# Mutating an antibody Fv against a DUF2383 domain protein

The target is a DUF2383 domain-containing protein from Alteromonadaceae: MSNDVKQVNKVTDVIAVLRAGADFYEESISEAEHESVKQIFAKMMFEKKAAVEALQPFAIAEQGKKETGESIAVNVRNMYTKLAGMLSFDKEHTYVSQLEEVEDKTLEVIDEALEEDQPEVCARALNEIRSTMQACHDQMKALQELTA

The starting Fv, numbered sequentially along each chain: VH: DVQLQESGPSLVKPSQTLSLTCSVTGDSISLGKWSWIRKFPGNRLEYMGYVLTEDLTKYNPSLKSRISITRDTSKNQYYLDLNSVTTEDTATYYCANLRNGYWGQGTLVTVSA VL: DIVLTQSPATLSVTPGNSVSLSCRASQSVKMSLHWYQQKSHESPRLLIKYALLLESGIPSRFSGSGSGTDFTLSINSVETEDFGMYFCQQDKEETLTFGGGTKLEIK

Here is the predicted structure of the unmutated complex.
């Protein structure tokens, strides 16, 4: 009965959001004005890259290979942010606001994966990553409010 | 606290296989990239490769087919095998998880007739 | 492979003075550049992640800057415990590489 074993599902979607988010933060560091904001962006980038590394074994279980794609929605937001920042009186706040939305999207995608009936090891990894991404979200939300 | 400890022979003859064990305590090796790095006389560091799963390894091309990195999650250990060693393989060997900054203390392996 | 070139090879400094160590990559690594310290008879210790993120437990006199191909590790007011080797390392590509190192020694 091949279907008696729980299947990894939607982990590739989580990786794609995390990868696109990490690249967005990385490209945003040079656009930040304050060193404290650059440090926060670098921390967010680090946490997302670490989460991707932790999830790749499950992507292989899901689709037979590592996930190297990126979320289209996050990448479109990245391109929009670059254009909006060029025209904004407050470029730093523009980037912070858009990256906070990326955190919202990241949690949404993780929650969708957790709604699946995952193998125990995968569910544990997703829950640990969810906790870390919640902390990332809360920090970016606070930063958004401080830079408003 | 996470600790990594290398073990194995300190002297290996040319043409033999160098085999080392990394024992990990305080964290599971079932997740993450678990690496081997070596430091040559003269302080040059060389990344040798990692194991992520039994089917997902990556090796430095300079070591080609001489290298194998494997793991045993039930013992929480991972291993280095380096075939056909020469005196140029004399180095201090480290096991490490670079993402988290974990390193073993290093073990000097001398390749000499 | 991405070659990391560190300069200078040796840097002599009197404790209390500040220094900067250079790492140059043969091609862009974006922000995927990390700094390690290694003292005699010790394992490498991670100092800086992603060019600028200070590792937990590392003194604030250490800082990093740069992106792309040119990176700097700065030590404000060098202390006697800071002498040793410093290495940069990139993980932009799966074949990770280290720089040749800078030896920081007492003047």
């Amino acid at each position: 009965m091949s279907n008696d074993v729980k299947q990894v599902n939607k982990v590739t979607d989580v990786i794609a959001v995390l990868r696109a988010g990490a690249d967005f933060y990385e490209e945003s560091i040079s656009e930040a004005e304050h060193e404290s904001v650059k440090q926060i962006f670098a921390k967010m980038m680090f946490e997302k890259k670490a989460a991707v590394e932790a999830l790749q074994p499950f992507a292989i279980a899901e689709q037979g290979k590592k996930e190297t794609g990126e979320s289209i929605a996050v990448n479109v937001r990245n391109m929009y942010t670059k254009l909006a920042g060029m025209l904004s009186f407050d470029k730093e706040h523009t980037y912070v606001s858009q990256l906070e939305e990326v955190e919202d999207k990241t949690l949404e995608v993780i929650d969708e994966a957790l709604e699946e009936d995952q193998p125990e090891v995968c569910a544990r990894a997703l829950n640990e990553i969810r906790s870390t991404m919640q902390a990332c979200h809360d920090q970016m939300k606070a930063l958004q409010e401080l830079t408003a | 606290d996470v600790q990594l400890q290398e073990s194995g022979p300190s002297l290996v003859k040319p043409s033999q296989t160098l085999s080392l064990t990394c024992s990990v305590t305080g964290d599971s090796i079932s997740l993450g990239k678990w690496s081997w790095i070596r430091k040559f006389p003269g302080n040059r560091l060389e990344y040798m490769g990692y194991v992520l799963t039994e089917d997902l390894t990556k090796y430095n091309p300079s070591l080609k087919s001489r290298i194998s990195i494997t793991r045993d999650t039930s013992k929480n250990q991972y291993y280095l095998d380096l075939n056909s060693v020469t005196t140029e393989d004399t180095a201090t060997y480290y096991c490490a998880n670079l993402r988290n900054g974990y390193w073993g203390q290093g073990t000097l392996v001398t390749v000499s007739a | 492979d991405i070659v990391l070139t560190q300069s200078p090879a040796t840097l002599s400094v009197t404790p209390g003075n500040s220094v900067s160590l250079s790492c140059r990559a043969s091609q862009s690594v974006k922000m995927s550049l990390h700094w390690y310290q290694q003292k005699s008879h010790e394992s490498p210790r991670l100092l800086i992640k992603y060019a600028l993120l200070l590792e937990s437990g590392i003194p604030s006199r250490f800082s990093g800057s740069g992106s792309g191909t040119d990176f700097t590790l700065s030590i404000n007011s060098v202390e006697t415990e800071d002498f040793g080797m410093y290495f940069c390392q990139q993980d932009k590509e799966e074949t990770l590489t280290f720089g040749g190192g800078t030896k920081l020694e007492i003047k």

All structures here are computed, and the effect of each mutation is inferred from them rather than measured.

## Light Leu54Val

Problem: Light Leu54, in CDR-L2, only grazes target Gln39. What does a smaller valine do?

Solution: The design ranks about the same, so the starting Fv remains the incumbent. Valine also just brushes Gln39, suggesting that this side chain contributes little.

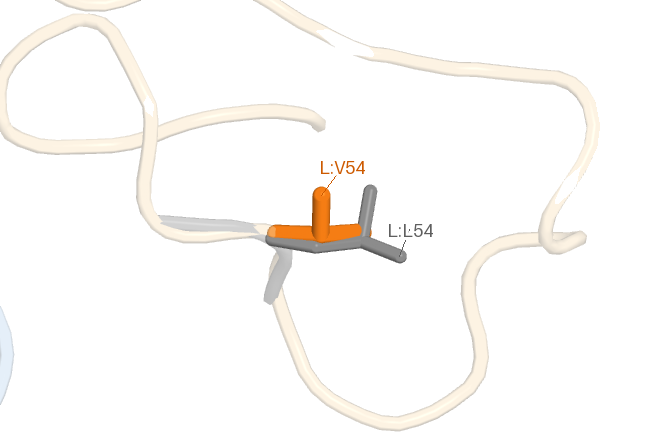
Light Leu54Val, with no target residue near enough to draw; close-ups show old side chains in gray, new ones in orange and target residues in blue. These views use one predicted model apiece and draw its polar contacts as dashes; some don't hold up in repeat predictions, and the text doesn't count them.

## Heavy Leu56Tyr

Problem: Heavy Leu56, in CDR-H2, rests against target Ile60 and Lys66. How does tyrosine compare?

Solution: This design ranks better and becomes the incumbent. Tyrosine keeps the same partners, although heavy Lys33 loses its salt bridge to target Glu53. The broad ring may cover Ile60 and the hydrocarbon stem of Lys66 more fully.

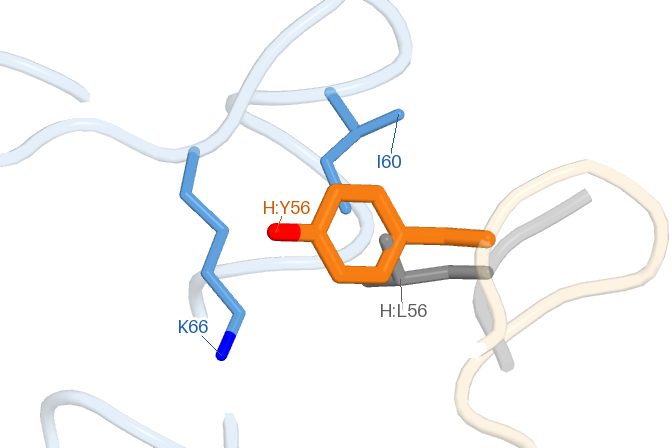
Heavy Leu56Tyr beside target Ile60 and Lys66.

## Heavy Lys33Pro + Tyr56Leu

Problem: Heavy Lys33, in CDR-H1, touches target Glu53 and lies near the like charge of target Lys66. What if it becomes proline while heavy Tyr56, against target Ile60 and Lys66, reverts to leucine?

Solution: The pair is computed to be strongly unfavorable and is dropped. Proline hardly reaches Glu53, while leucine keeps tyrosine's partners. Heavy Arg99 loses target Phe46 and Lys49, and light Leu52 stops nestling against target Gln39. The reversion gives up an earlier gain, and proline may also distort its loop.

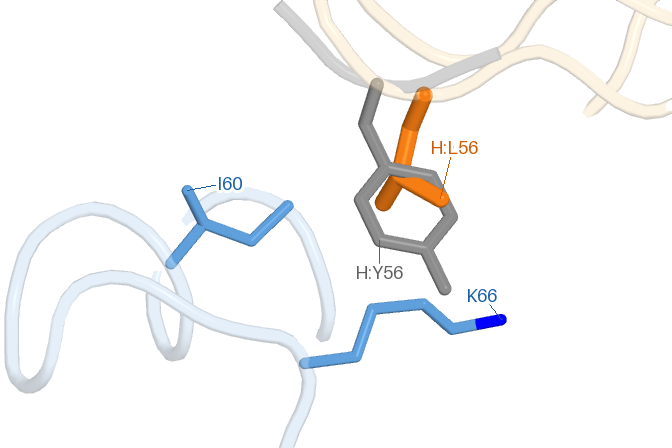
Heavy Tyr56Leu with target Ile60 and Lys66.

## Light Lys30Tyr + Leu52Ala

Problem: Light Lys30, in CDR-L1, touches target Glu26. Light Leu52, in CDR-L2, contacts target Gln39 and Ala42 and makes a backbone hydrogen bond with Gln39. What do tyrosine and alanine do in their places?

Solution: The design ranks far worse, and the incumbent stays. The Fv cannot be placed reliably, so contacts offer no explanation. Losing a positive charge near Glu26 or bulk at light 52 could each matter.

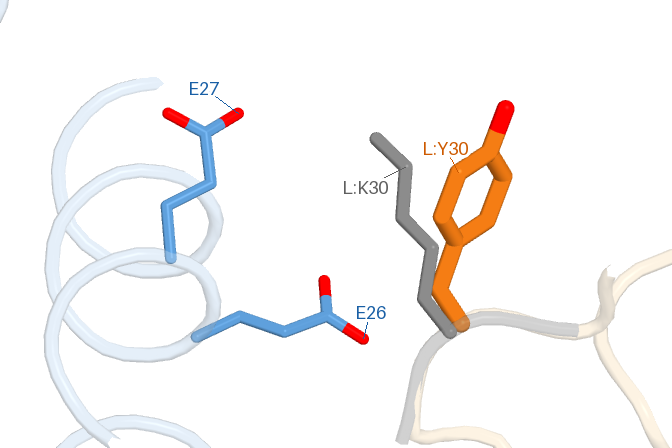
Light Lys30Tyr laid onto the earlier design's pose, with target Glu26 and Glu27.

## Light Leu53Pro + Leu54Glu

Problem: In CDR-L2, light Leu53 sits against target Ala42, Lys43 and Phe46, and light Leu54 skims target Gln39. What follows from proline and glutamate here?

Solution: A much weaker binder is expected, and neither mutation is kept. The modelled pose is too uncertain to read. Proline could bend the loop away from a greasy patch, but glutamate may share the blame.

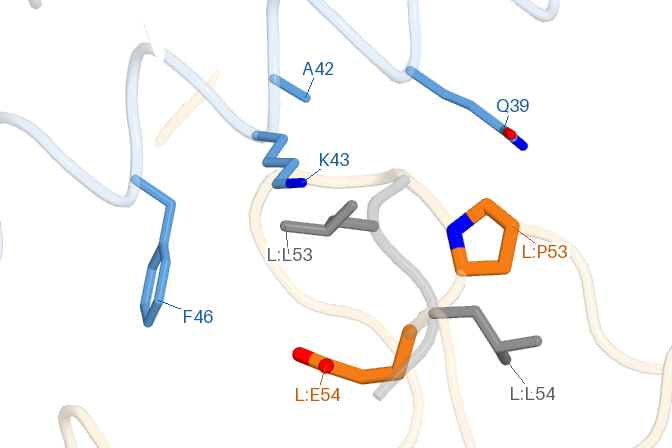
Light Leu53Pro + Leu54Glu with target Gln39, Ala42, Lys43 and Phe46.

## Heavy Arg99Gln + light Met31Tyr

Problem: Heavy Arg99, in CDR-H3, contacts target Phe46, Lys49 and Ala50 and forms a salt bridge with target Glu53. Light Met31, in CDR-L1, touches target Glu26 and Ile29, with a backbone hydrogen bond to Glu26. How do glutamine and tyrosine fare?

Solution: Together they are computed to be favorable, and both enter the incumbent. Glutamine retains only Ala50, while tyrosine preserves methionine's contacts. Heavy Lys33 regains its salt bridge to Glu53, and light Leu52 loses some contact with target Gln39. Lys33 may compensate for the arginine, and the ring may fit Ile29 well, but neither mutation can be credited alone.

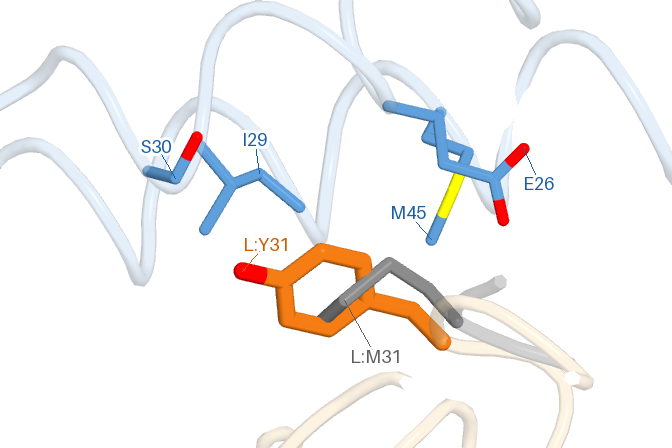
Light Met31Tyr with target Glu26, Ile29, Ser30 and Met45.

## Light Tyr31Glu

Problem: Light Tyr31 lies against target Glu26 and Ile29 and keeps the backbone bond to Glu26. What happens with glutamate?

Solution: The design ranks far worse, so tyrosine stays. No dependable pose emerges. A negative charge beside acidic Glu26 and hydrophobic Ile29 is plausibly a poor match for both.

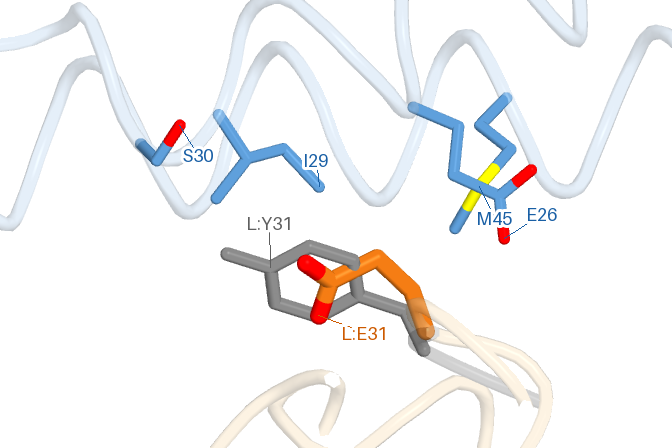
Light Tyr31Glu with target Glu26, Ile29, Ser30 and Met45.

## Heavy Leu31Thr

Problem: Heavy Leu31, in CDR-H1, leans on target Phe58. What does a small, polar threonine change?

Solution: The ranking is essentially unchanged, and the incumbent keeps leucine. Threonine still touches Phe58 and adds target Ala54, so a large hydrophobic side chain seems unnecessary here.

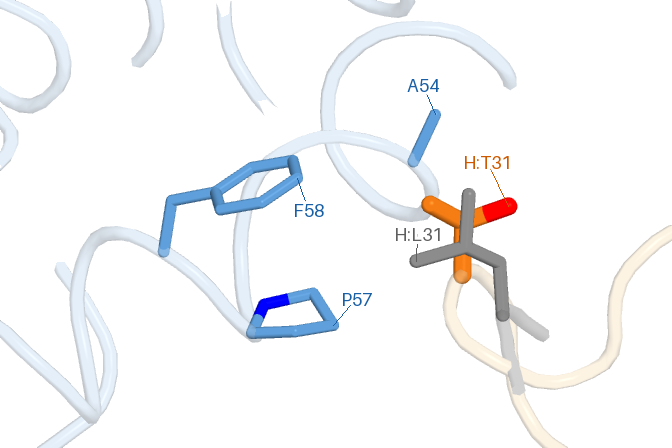
Heavy Leu31Thr with target Ala54, Pro57 and Phe58.

## Heavy Leu52Ile

Problem: Heavy Leu52, in CDR-H2, meets target Pro57. How does its isomer isoleucine compare?

Solution: The swap is computed to be unfavorable and is set aside. Isoleucine keeps Pro57 and adds target Gln56, and light Lys30 gains a salt bridge to target Glu27. However, heavy Tyr50 loses its hydrogen bond to target Lys66. Branching next to the backbone may disturb that arrangement.

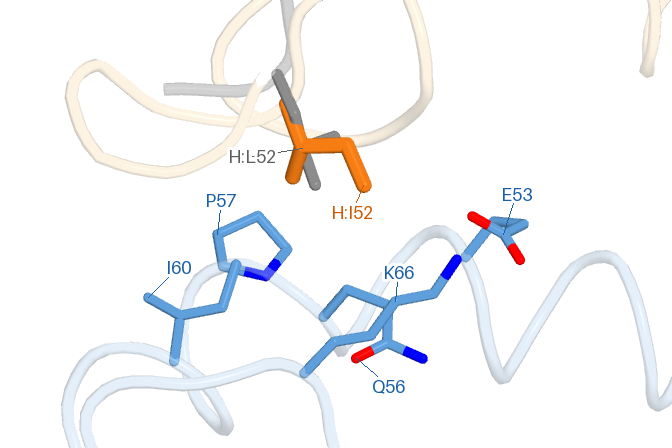
Heavy Leu52Ile with target Glu53, Gln56, Pro57, Ile60 and Lys66.

## Light Leu52Met + Leu53Pro

Problem: Light Leu52 makes its backbone bond with target Gln39, and light Leu53 covers target Ala42, Lys43 and Phe46. What do methionine and proline do?

Solution: This design is expected to bind far more weakly, leaving the incumbent in place. Methionine touches target Lys38 without the Gln39 bond, and proline retains only Ala42. Light Tyr31 loses its backbone bond to target Glu26, while heavy Leu31 picks up target Ala125. The scattered changes suggest that the whole Fv shifts.

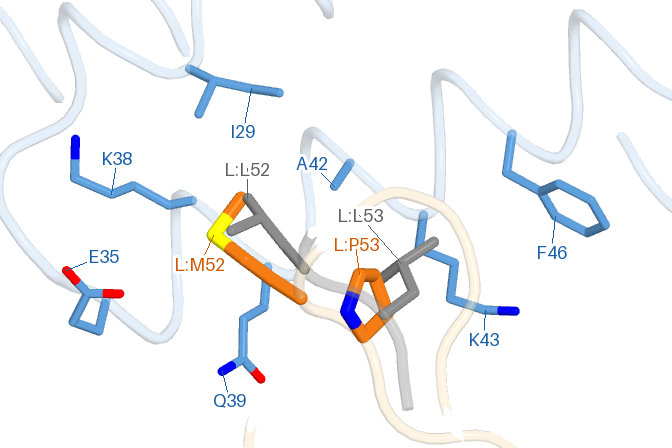
Light Leu52Met + Leu53Pro with target residues including Lys38, Gln39, Ala42, Lys43 and Phe46.

## Heavy Thr53Lys

Problem: Heavy Thr53, in CDR-H2, also touches target Pro57. What is the effect of a long, charged lysine?

Solution: It ranks worse, and threonine is retained. Lysine leaves Pro57 for target Ile60. A compact residue probably suits this nonpolar surface, where lysine gains no charge partner.

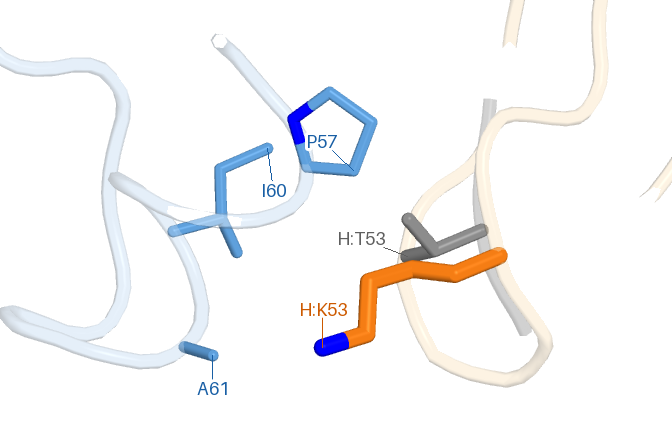
Heavy Thr53Lys with target Pro57, Ile60 and Ala61.

## Light Leu52Val

Problem: Light Leu52 engages target Gln39 through a backbone hydrogen bond. How does valine fare?

Solution: The mutation is computed to be neutral and is not carried forward. The bond survives, suggesting that it matters more than the exact size of the side chain.

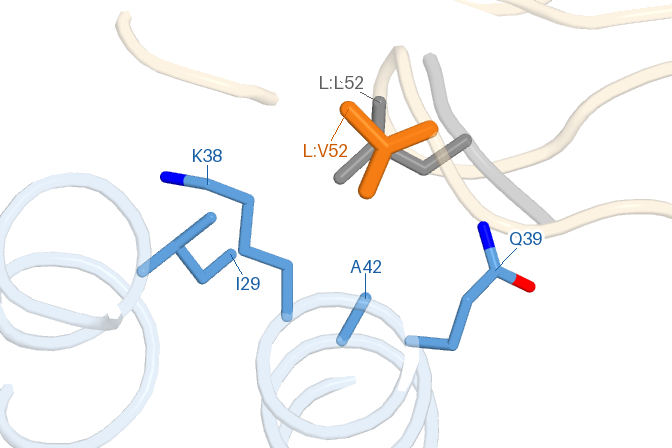
Light Leu52Val with target Ile29, Lys38, Gln39 and Ala42.

## Light Glu94Tyr

Problem: Light Glu94, in CDR-L3, forms a salt bridge with Lys66 in a target loop. What does tyrosine do there?

Solution: The change is computed to be highly unfavorable, so glutamate remains. Tyrosine finds no lasting partner. Heavy Tyr50 and Tyr56 both lose Lys66, which also moves away from heavy Lys33. Light Lys30 gains a salt bridge to target Glu27, evidently too little to compensate. Glu94 probably holds Lys66 where the heavy chain can reach it.

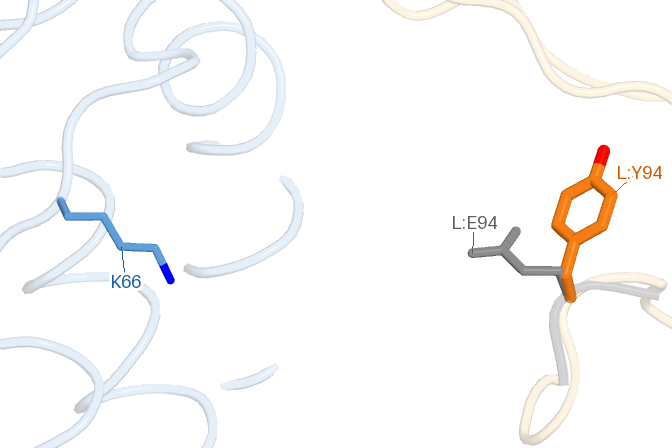
Light Glu94Tyr with target Lys66.

## Light Tyr31Val + Leu52Met

Problem: Light Tyr31 contacts target Glu26 and Ile29, with a backbone bond to Glu26, and light Leu52 has one to target Gln39. What comes of valine and methionine?

Solution: A weaker binder is expected, and the incumbent stands. Valine touches target Ile29 and Met45 but loses Glu26 entirely. Methionine keeps the Gln39 bond and lies along target Lys38, Gln39 and Ala42. Losing Glu26 is a plausible cause, though the mutations are not separated.

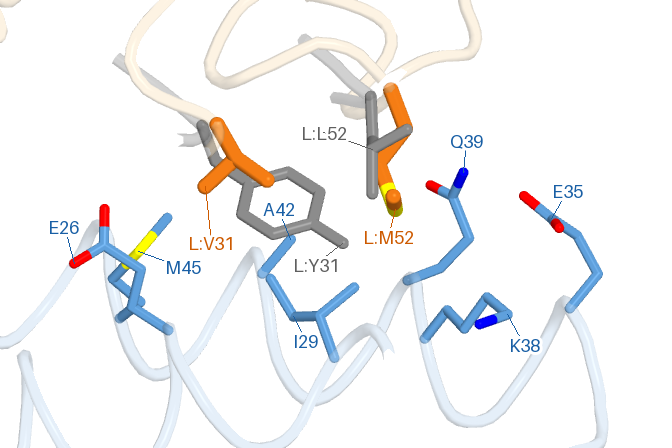
Light Tyr31Val + Leu52Met with target residues including Glu26, Ile29, Lys38, Gln39, Ala42 and Met45.

## Light Leu53Trp

Problem: Light Leu53 fits against target Ala42, Lys43 and Phe46. How does the larger tryptophan compare?

Solution: It ranks far worse and is discarded. Tryptophan keeps Lys43 and Phe46 but loses Ala42. Its rigid rings may be too bulky to settle against the helix as leucine does.

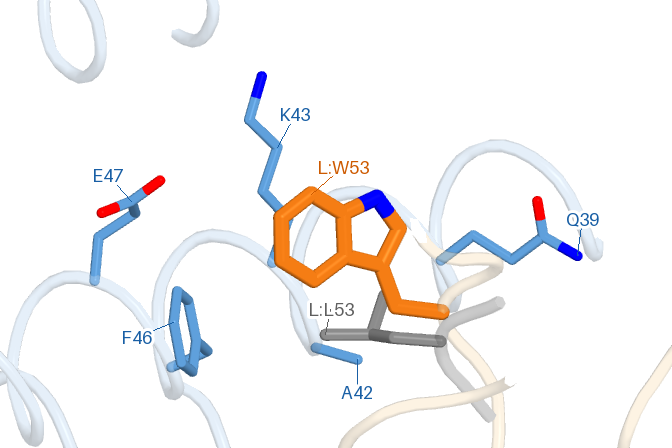
Light Leu53Trp with target Gln39, Ala42, Lys43, Phe46 and Glu47.

## Heavy Leu52Val

Problem: What happens when heavy Leu52, against target Pro57, is shortened to valine?

Solution: The design ranks worse, so leucine stays. Valine still touches Pro57, but heavy Tyr50 again loses its hydrogen bond to target Lys66. Valine and isoleucine both branch next to the backbone, which supports shape as the cause.

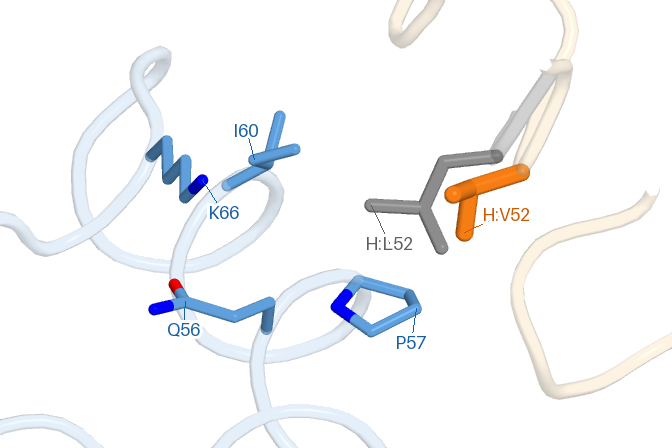
Heavy Leu52Val with target Gln56, Pro57, Ile60 and Lys66.

## Heavy Lys33Tyr

Problem: Heavy Lys33 forms a salt bridge with target Glu53 while sitting close to positively charged target Lys66. What does tyrosine do?

Solution: The design is expected to be a stronger binder and becomes the incumbent. Tyrosine lies against both Glu53 and Lys66 and hydrogen-bonds to each. Its neutral hydroxyl can donate and accept hydrogen bonds, probably serving both charges without lysine's repulsion.

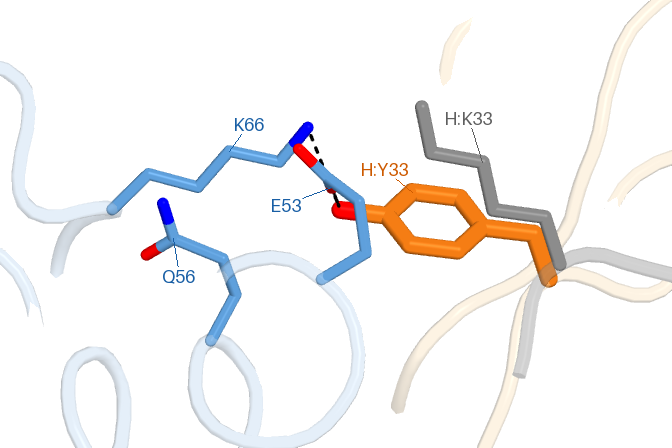
Heavy Lys33Tyr with target Glu53, Gln56 and Lys66.

## The resulting Fv

The best design carries heavy Lys33Tyr + Leu56Tyr + Arg99Gln and light Met31Tyr. It ranks far better than the start, and its interface is predicted with confidence.

Its sequences are: VH: DVQLQESGPSLVKPSQTLSLTCSVTGDSISLGYWSWIRKFPGNRLEYMGYVLTEDYTKYNPSLKSRISITRDTSKNQYYLDLNSVTTEDTATYYCANLQNGYWGQGTLVTVSA VL: DIVLTQSPATLSVTPGNSVSLSCRASQSVKYSLHWYQQKSHESPRLLIKYALLLESGIPSRFSGSGSGTDFTLSINSVETEDFGMYFCQQDKEETLTFGGGTKLEIK

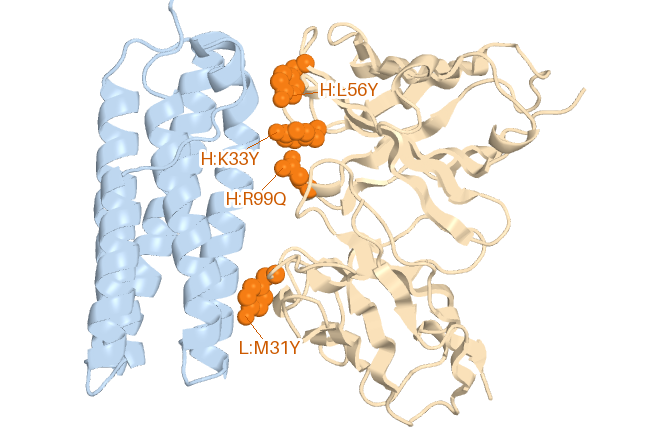
The final complex, with the target pale blue, the binder pale orange and side chains that differ from the start as orange spheres.

## What this target wants from a binder

The predictions favor surrounding target Lys66 with an acid at light 94 and tyrosines at heavy 33, 50 and 56. Heavy Tyr33 also bonds to target Glu53, which heavy Gln99 touches. Against target Pro57, they favor leucine at heavy 52 and a compact threonine at heavy 53.

On the light chain, they favor leucine at 53 against target Ala42, Lys43 and Phe46, with light Lys49 and Tyr50 also covering Phe46. The backbone bonds from light 31 to target Glu26 and from light 52 to target Gln39 appear worth preserving. Tyrosine suits light 31, and leucine or valine suits light 52. Light 54 tolerates valine, and heavy 31 tolerates threonine.

They disfavor glutamate at light 31, tryptophan at light 53, tyrosine in place of light Glu94, isoleucine or valine at heavy 52, and lysine at heavy 53. Every design that introduces proline ranks far worse, though always alongside another mutation.